User: A phenylalanine on a short strand, right after a cysteine, marks the site on this target, a cysteine-rich CPCC domain-containing protein from Sphingomonadales. The binder is a nanobody.

Target: MSHDAPFKRCCPCCDNRTLDEHADYEICPVCFWEDDGQDDESANEIWGGANGDISLTAARQNYIRIGAADPKNLRHVRAPTEAEAAR

Starting nanobody: QVQLVESGGGLVQPGGSLRLSCAASGSTSNLIRSGWYRQAPGKQRELVAHIYIDGDINYADSVKGRFTISRDNAKNTVYLQMNSLKPEDTAVYYCNEIYLIEGASELYVRDIYASWGQGTQVTVSS

Co-folded model of the target and the binder:
């Protein structure tokens, strides 16, 4: 429905519009990155929490190569919808 | 669709132990992951531990070696054994579970359903 969802925020890993809030531990349904607040400035850091030992930079590379932020979640990911991929 | 009820919080002295439980009810099939998060006053909520249905486990660095997450799938209950408690562990602890569900739209896209408990207070003080 055209009026039932506002623009979502982009996932920092896959850049699809899948998140409602910033840094609220939402899980992106496309790539399975858990949004712990990492951004471009912290992308090379390993924060050690929700995403384990994977930095945002590594997760972005994984997404490009296999469609998931972390290979362990490959069974759970999916392609983005048109709405999610829209800019 | 899934309700989570935490229990086991309380007041304990430094060095003490507590065991938190989180019982899930409702439509509990298709579970991906159970977890514990905590939030201290004035701080952001943070991960404590999570356990995937296949047994894969992750801990925050601050609790490694002191806390143990486990799940009894028959009881739909996830546990957090907290040992060697420190004042810095004082927080409200929230249970979280993530499920895959059929999408509601005509596209039938899989979606993620997240459920959060109401929280249980853990206070570590002399």
């Amino acid at each position: 429905m055209s009026h039932d969802a506002p623009f979502k925020r982009c996932c920092p890993c896959c850049d699809n519009r899948t998140l409602d809030e910033h840094a609220d531990y939402e899980i992106c349904p496309v790539c399975f990155w858990e949004d712990d607040g990492q951004d471009d400035e912290s992308a090379n850091e390993i924060w050690g929490g929700a995403n384990g030992d994977i930095s945002l930079t590594a997760a972005r590379q994984n997404y490009i190569r296999i469609g998931a932020a972390d290979p362990k979640n490959l069974r759970h990911v999916r392609a983005p919808t048109e709405a999610e991929a829209a800019r | 669709q899934v309700q989570l009820v935490e229990s086991g919080g309380g007041l304990v002295q430094p060095g003490g132990s507590l065991r938190l439980s989180c019982a899930a009810s409702g439509s509990t099939s298709n579970l991906i992951r159970s977890g514990w998060y905590r939030q201290a006053p004035g701080k952001q909520r943070e991960l404590v531990a999570h356990i995937y249905i296949d047994g894969d486990i992750n801990y925050a660095d601050s609790v490694k070696g002191r806390f143990t997450i486990s799940r009894d799938n028959a009881k739909n209950t996830v546990y957090l054994q907290m040992n060697s408690l420190k004042p810095e562990d004082t927080a409200v602890y929230y249970c979280n579970e993530i499920y895959l569900i059929e999408g509601a739209s005509e596209l039938y896209v899989r979606d993620i359903y997240a459920s959060w408990g109401q929280g249980t207070q853990v206070t570590v003080s002399s």

How do they meet?

Expert: Every structure and outcome here is a prediction, with no affinity measurement behind it. Numbering runs sequentially along each chain, without an antibody scheme.

That phenylalanine, target Phe32, forms a hydrophobic patch with Ile27 and Pro29, which binder Ile32, Ile98 and Ile112 cover. The nanobody's framework meets target Tyr25, Gly49 and Ala50, while its loops reach the target's charged Glu34, Lys72 and Arg78. Mutations are always in the binder, and each round is compared with the working design, the best so far.

User: Round 1 is p.Tyr52His + p.Asp56Asn, in CDR2. What happens?

Expert: Tyr52 grazes target Lys72 and Asn73, and Asp56 forms a salt bridge with Lys72. The pair is predicted to be severely damaging, leaving no reliable pose. Losing the charge opposite the lysine may matter, but the two mutations cannot be separated.

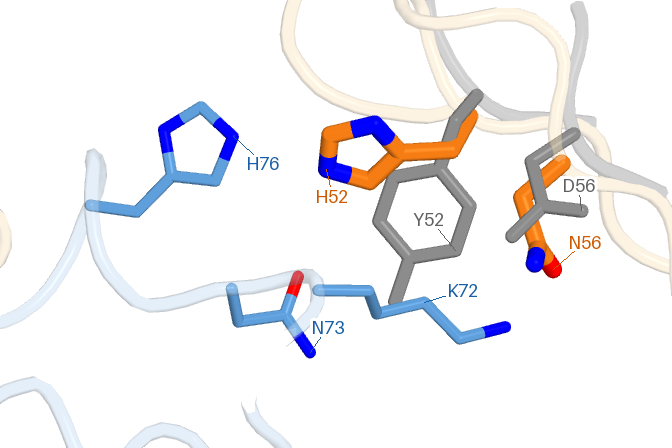
Overlay of p.Tyr52His + p.Asp56Asn near target Lys72, Asn73 and His76, with old side chains gray, new ones orange and target residues blue. Each close-up shows one of several predicted models, with close polar atoms joined by dashes; the text follows the consensus of the predictions, so the two can differ.

User: What about p.Ile32Tyr + p.Arg33Ala, in CDR1?

Expert: Ile32 rests against target Phe32 and His76, and Arg33 pairs with target Glu34. The change is predicted to be tolerated, with no real gain, and is not kept. The nanobody docks differently: Tyr32 lies on target Pro71 and Lys72, and Ala33 has no stable partner. This therefore says little about what the original pose accepts.

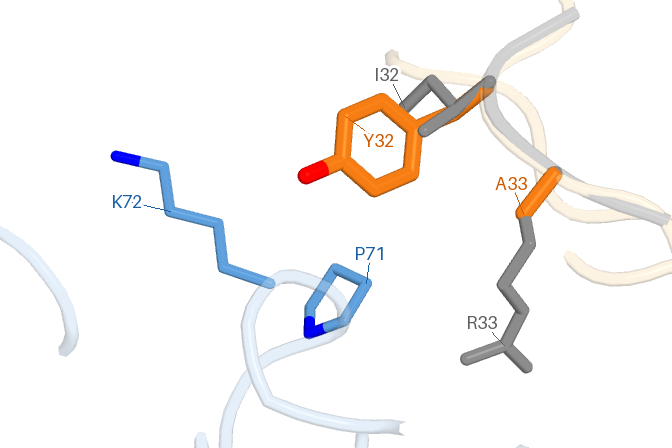
Overlay of p.Ile32Tyr + p.Arg33Ala beside target Pro71 and Lys72.

User: And p.Val109Asn, in CDR3?

Expert: Val109 leans on target Arg78. The variant outperforms in silico and becomes the working design. Asn109 makes no lasting contact, but binder Asp111 gains a salt bridge with Arg78, while binder Arg110 loses its hydrogen bond to the target's His76 backbone. Removing the valine may let Arg78 reach a charged partner.

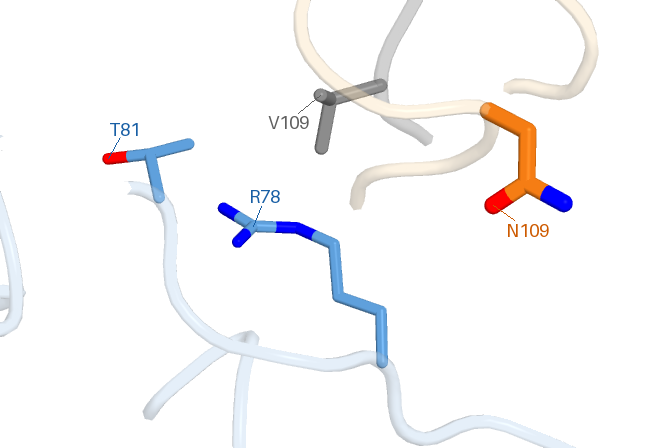
p.Val109Asn beside target Arg78 and Thr81.

User: Round 4 changes its neighbor, with p.Arg110Ser.

Expert: Arg110 hydrogen-bonds to the backbone of target Val77, and its own backbone bonds to Arg78. Serine underperforms badly in silico, and no dependable pose emerges. In this version of the loop, the long side chain probably helps tether CDR3.

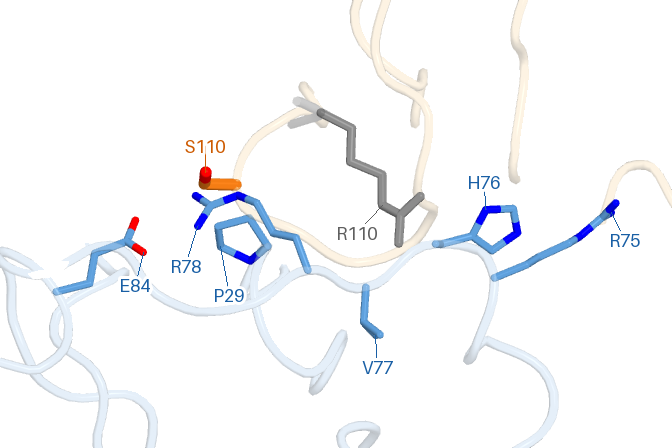
Overlay of p.Arg110Ser near target Arg75, His76, Val77 and Arg78.

User: How does p.Ile32Ala + p.Asn58Lys fare?

Expert: Ile32 covers target Phe32 and His76, and Asn58, in CDR2, hydrogen-bonds to the target's Gly49 backbone. Together they are predicted to be very damaging, with the docking left uncertain. Alanine offers less hydrophobic surface, and lysine may fit the glycine-rich loop poorly; either could be responsible.

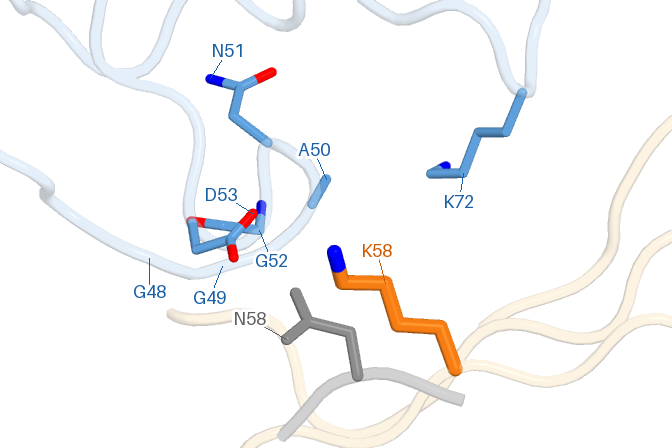
p.Asn58Lys beside target Gly48, Gly49 and Ala50.

User: Round 6 combines p.Arg33Tyr + p.Tyr108Asp + p.Arg110Ser.

Expert: Arg33 pairs with target Glu34, Tyr108 in CDR3 lies against target Arg78 and Thr81, and Arg110 holds the Val77 backbone. In silico the trio underperforms by a wide margin, without a credible pose. The serine alone already does that, so the other two cannot be judged.

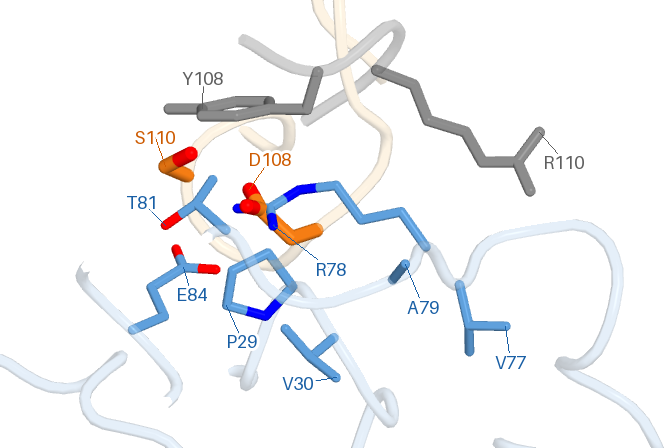
Overlay of p.Arg110Ser + p.Tyr108Asp near target Val77, Arg78 and Thr81.

User: What comes of p.Asp56Ile + p.Arg110Ser + p.Asp111Asn?

Expert: Asp56 now only brushes target Lys72, while Arg110 and Asp111 hold target Val77 and Arg78. Heavy damage is predicted, and the binder finds no clear placement. Neutral asparagine cannot form the Arg78 salt bridge, though the serine again clouds the reading.

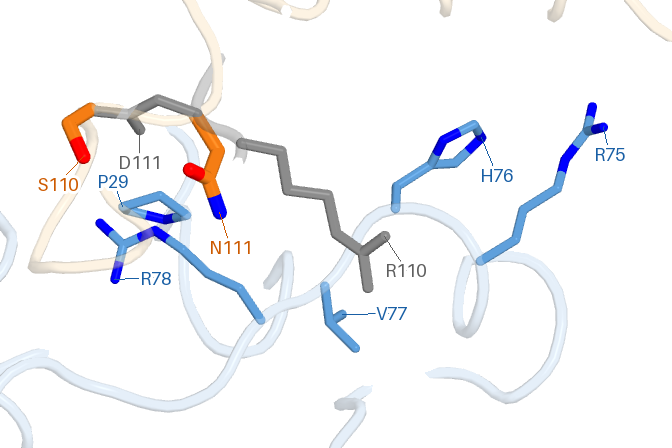
Overlay of p.Arg110Ser + p.Asp111Asn near target Val77 and Arg78.

User: And p.Arg33Ser by itself?

Expert: Arg33 supplies the salt bridge to target Glu34. Replacing it is predicted to be highly damaging, and the pose becomes unreliable. Short, neutral serine cannot replace that charge, which this pose seems to need. The alanine tolerated in round 2 came with a second mutation and a different docking.

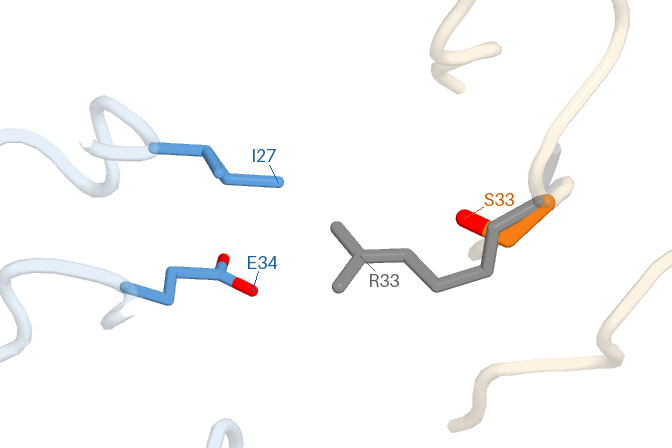
Overlay of p.Arg33Ser near target Ile27 and Glu34.

User: Round 9 is p.Arg33Ile + p.Tyr108His + p.Arg110Lys.

Expert: The original residues engage target Glu34, Arg78 with Thr81, and the Val77 backbone, respectively. This set strongly underperforms in silico, giving no trustworthy complex. Lysine keeps the charge at 110, but isoleucine removes it at 33, which may be enough to explain the result.

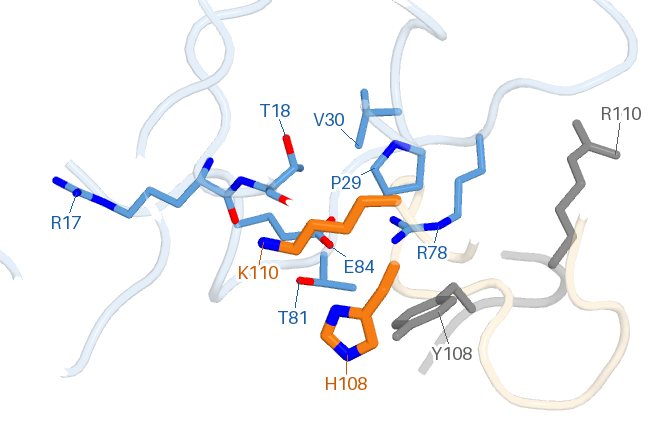
Overlay of p.Arg110Lys + p.Tyr108His near target Pro29, Arg78 and Thr81.

User: What of p.Tyr52Val + p.Tyr59Phe + p.Ile98Val?

Expert: Tyr52 now presses on target Lys72, Tyr59 in CDR2 skims target Gly48, and Ile98 in CDR3 sits on target Ile27. The combination is predicted to be severely damaging, with no settled pose. Every side chain shrinks, so lost packing is plausible, though no single position can be blamed.

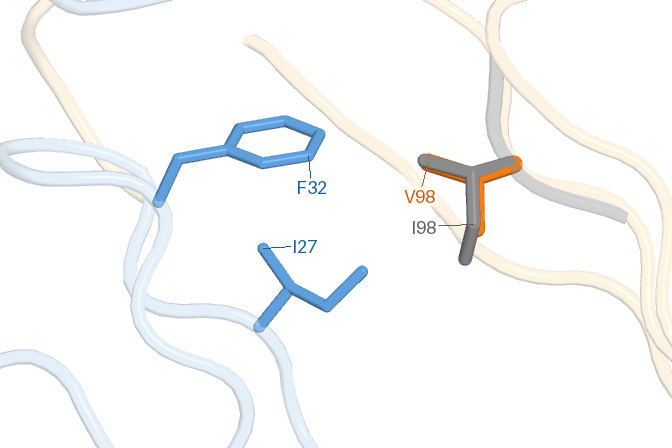
Overlay of p.Ile98Val near target Ile27 and Phe32.

User: Next is p.Arg33Tyr + p.Tyr52Phe + p.Tyr108Asp.

Expert: Arg33 pairs with target Glu34, Tyr52 lies on Lys72, and Tyr108 covers Arg78 and Thr81. The variant underperforms sharply in silico and cannot be placed with confidence. Losing the charge at 33 and the ring at 108 seems likelier to matter than losing a hydroxyl at 52.

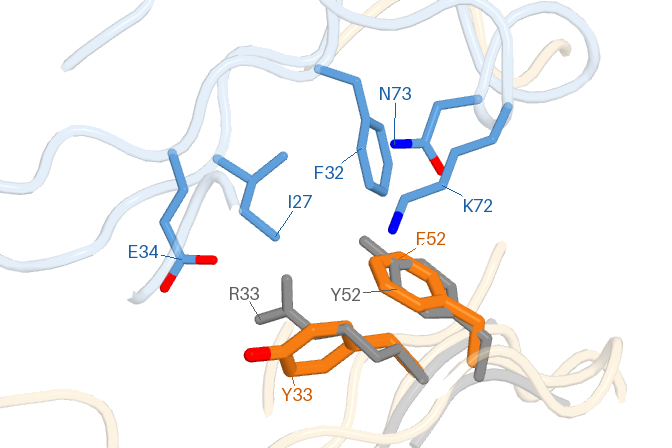
Overlay of p.Tyr52Phe + p.Arg33Tyr near target Phe32, Glu34 and Lys72.

User: How about p.Arg110Gly + p.Asp111Asn + p.Ile112Gly?

Expert: This CDR3 stretch binds target Val77 and Arg78, with Ile112 resting on Pro29 and Phe32. The prediction is one of major damage, and no convincing pose remains. Two glycines strip away side chains and probably loosen the loop just as it loses its salt bridge.

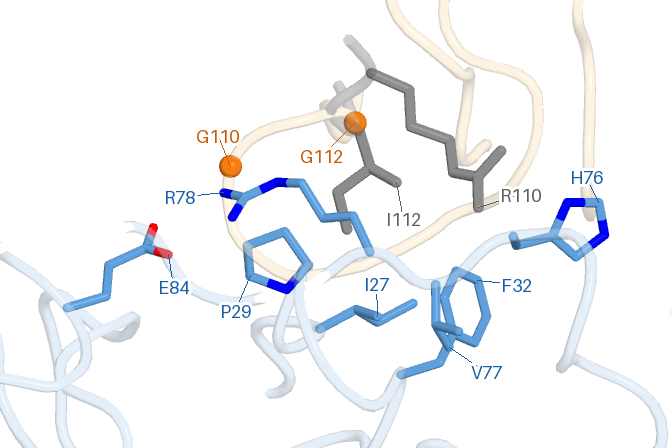
Overlay of p.Arg110Gly + p.Ile112Gly near target Pro29, Phe32, Val77 and Arg78.

User: Round 13 is p.Tyr108Phe + p.Asp111Leu.

Expert: Both residues meet target Arg78, Tyr108 by packing and Asp111 by charge, and Tyr108 also touches Thr81. In silico the pair underperforms severely, leaving the docking unresolved. Phenylalanine keeps the ring, so suspicion falls more on leucine, which offers the arginine no polar partner.

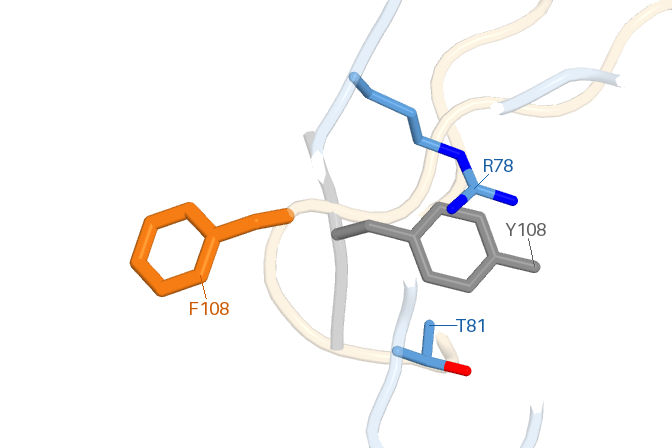
p.Tyr108Phe beside target Arg78 and Thr81.

User: And p.Arg33Lys + p.Tyr52Phe + p.Leu107His?

Expert: Arg33 pairs with target Glu34, Tyr52 rests on Lys72, and Leu107, in CDR3, just reaches Thr81. The set is predicted to be advantageous and becomes the working design. Lys33 keeps the salt bridge, Phe52 lightly touches target Phe32 and Asn73, and His107 has no consistent partner. Binder Leu47 gains packing on target Tyr25, while Arg110 loses its backbone bond to Arg78. Keeping the positive charge probably preserves the pose, but the gain cannot be assigned to one mutation.

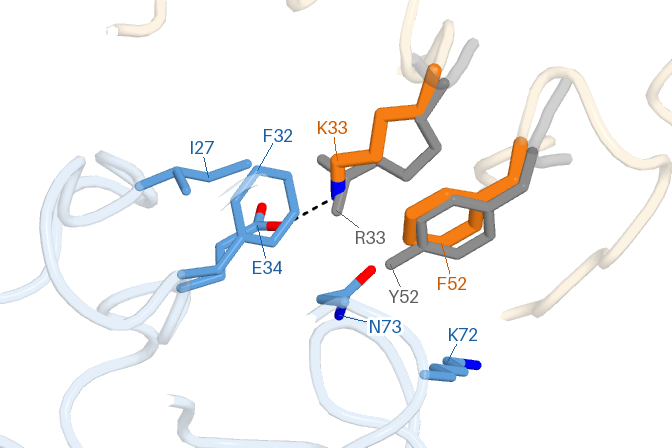
p.Tyr52Phe + p.Arg33Lys beside target Phe32, Glu34, Lys72 and Asn73.

User: What does p.Phe52Leu + p.Ile98Phe do?

Expert: Phe52 grazes target Phe32 and Asn73, and Ile98 now fits against both Ile27 and Phe32. These swaps are predicted to be very damaging, with no reliable docking. A ring at 98 may crowd the hydrophobic patch, or position 52 may need its own ring.

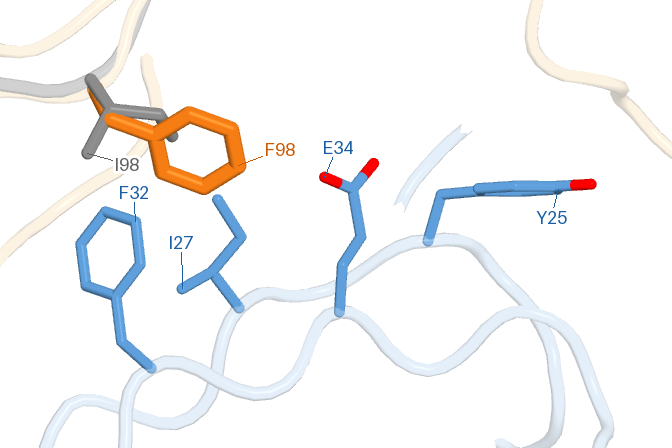
Overlay of p.Ile98Phe near target Tyr25, Ile27, Phe32 and Glu34.

User: Round 16 is p.Asp54Glu, in CDR2.

Expert: Asp54 has no persistent contact with the target. Glutamate underperforms drastically in silico, and the pose is no longer dependable. The contacts do not explain this; aspartate may help shape the CDR2 turn.

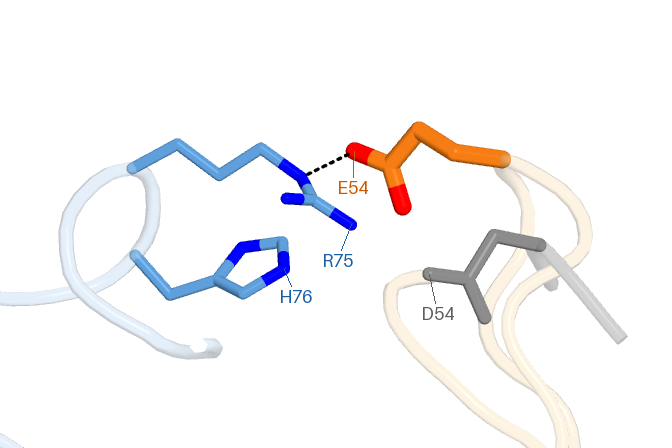
p.Asp54Glu near target Arg75 and His76.

User: How does p.Ile32Leu + p.Tyr108Glu + p.Asp111Ser turn out?

Expert: Ile32 sits on target Phe32 and His76, Tyr108 on Arg78 and Thr81, and Asp111 pairs with Arg78. The trio is predicted to be strongly damaging, although a pose survives. Leu32 keeps both contacts, but Glu108 and Ser111 hold nothing steadily. Binder Arg45 and Arg110 regain backbone bonds to target Tyr25 and Arg78, while binder Leu47 slips off Tyr25 and Ile98 off Phe32. Losing both side chains that hold Arg78 is the likeliest cause.

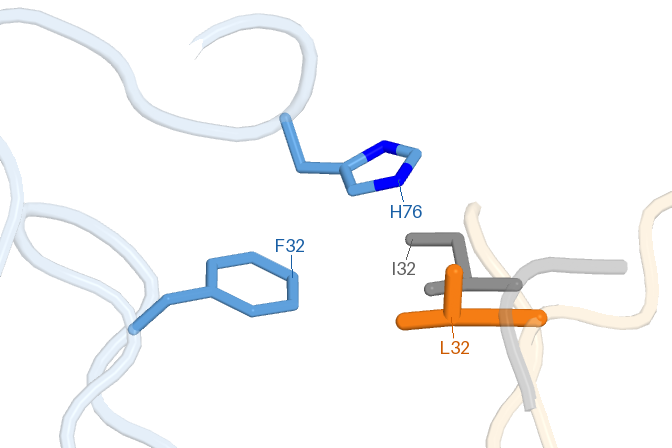
p.Ile32Leu beside target Phe32 and His76.

User: And p.Arg110Ser + p.Asp111Thr?

Expert: Arg110 by now only skims target Arg75, Val77 and Arg78, while Asp111 keeps its salt bridge to Arg78. The pair outperforms in silico and is carried forward. Ser110 grazes Arg78, and Thr111 both hydrogen-bonds to it and packs against it, though binder Asn58 loses its bond to target Gly49. Threonine's hydroxyl and methyl plausibly suit the arginine's polar tip and aliphatic stem. Serine, so costly in round 4, may be acceptable because Arg110 has already lost its grip, or because threonine compensates.

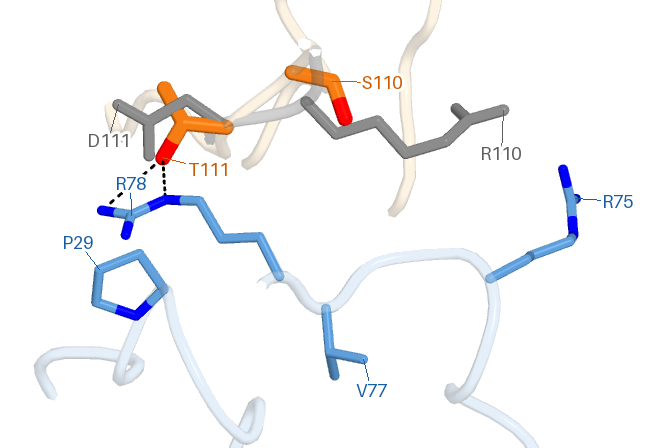
p.Arg110Ser + p.Asp111Thr beside target Pro29, Arg75, Val77 and Arg78.

User: Which design comes out best overall?

Expert: The one from round 18, carrying p.Arg33Lys + p.Tyr52Phe + p.Leu107His + p.Val109Asn + p.Arg110Ser + p.Asp111Thr. It far outperforms the starting nanobody in silico, and its interface is predicted with confidence.

Final nanobody: QVQLVESGGGLVQPGGSLRLSCAASGSTSNLIKSGWYRQAPGKQRELVAHIFIDGDINYADSVKGRFTISRDNAKNTVYLQMNSLKPEDTAVYYCNEIYLIEGASEHYNSTIYASWGQGTQVTVSS

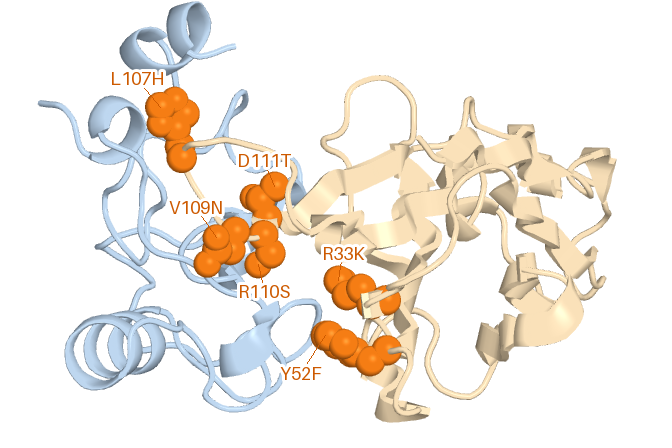
The whole final complex, with the target pale blue, the binder pale orange and side chains that differ from the start as orange spheres.

User: What does this target want from a binder?

Expert: The predictions favor aliphatic side chains at binder positions 32, 98 and 112, covering target Ile27, Pro29, Phe32 and His76. They favor a positive charge at 33 for target Glu34, a ring at 52 against Phe32 and Lys72, and aspartate at 56 for Lys72. Target Arg78 is best served by tyrosine at 108 and threonine or aspartate at 111, with asparagine preferred to valine at 109. Binder Tyr37, Arg45, Leu47 and His50, never varied, complete the interface around target Asp24, Tyr25, Glu34 and Ala50.

The predictions argue against neutralizing position 33 in this pose, lengthening Asp54, or shortening Arg110 while it still holds the target's backbone. Resizing the hydrophobic residues or leaving Arg78 without side-chain partners also looks unfavorable, though that evidence comes from combined mutations.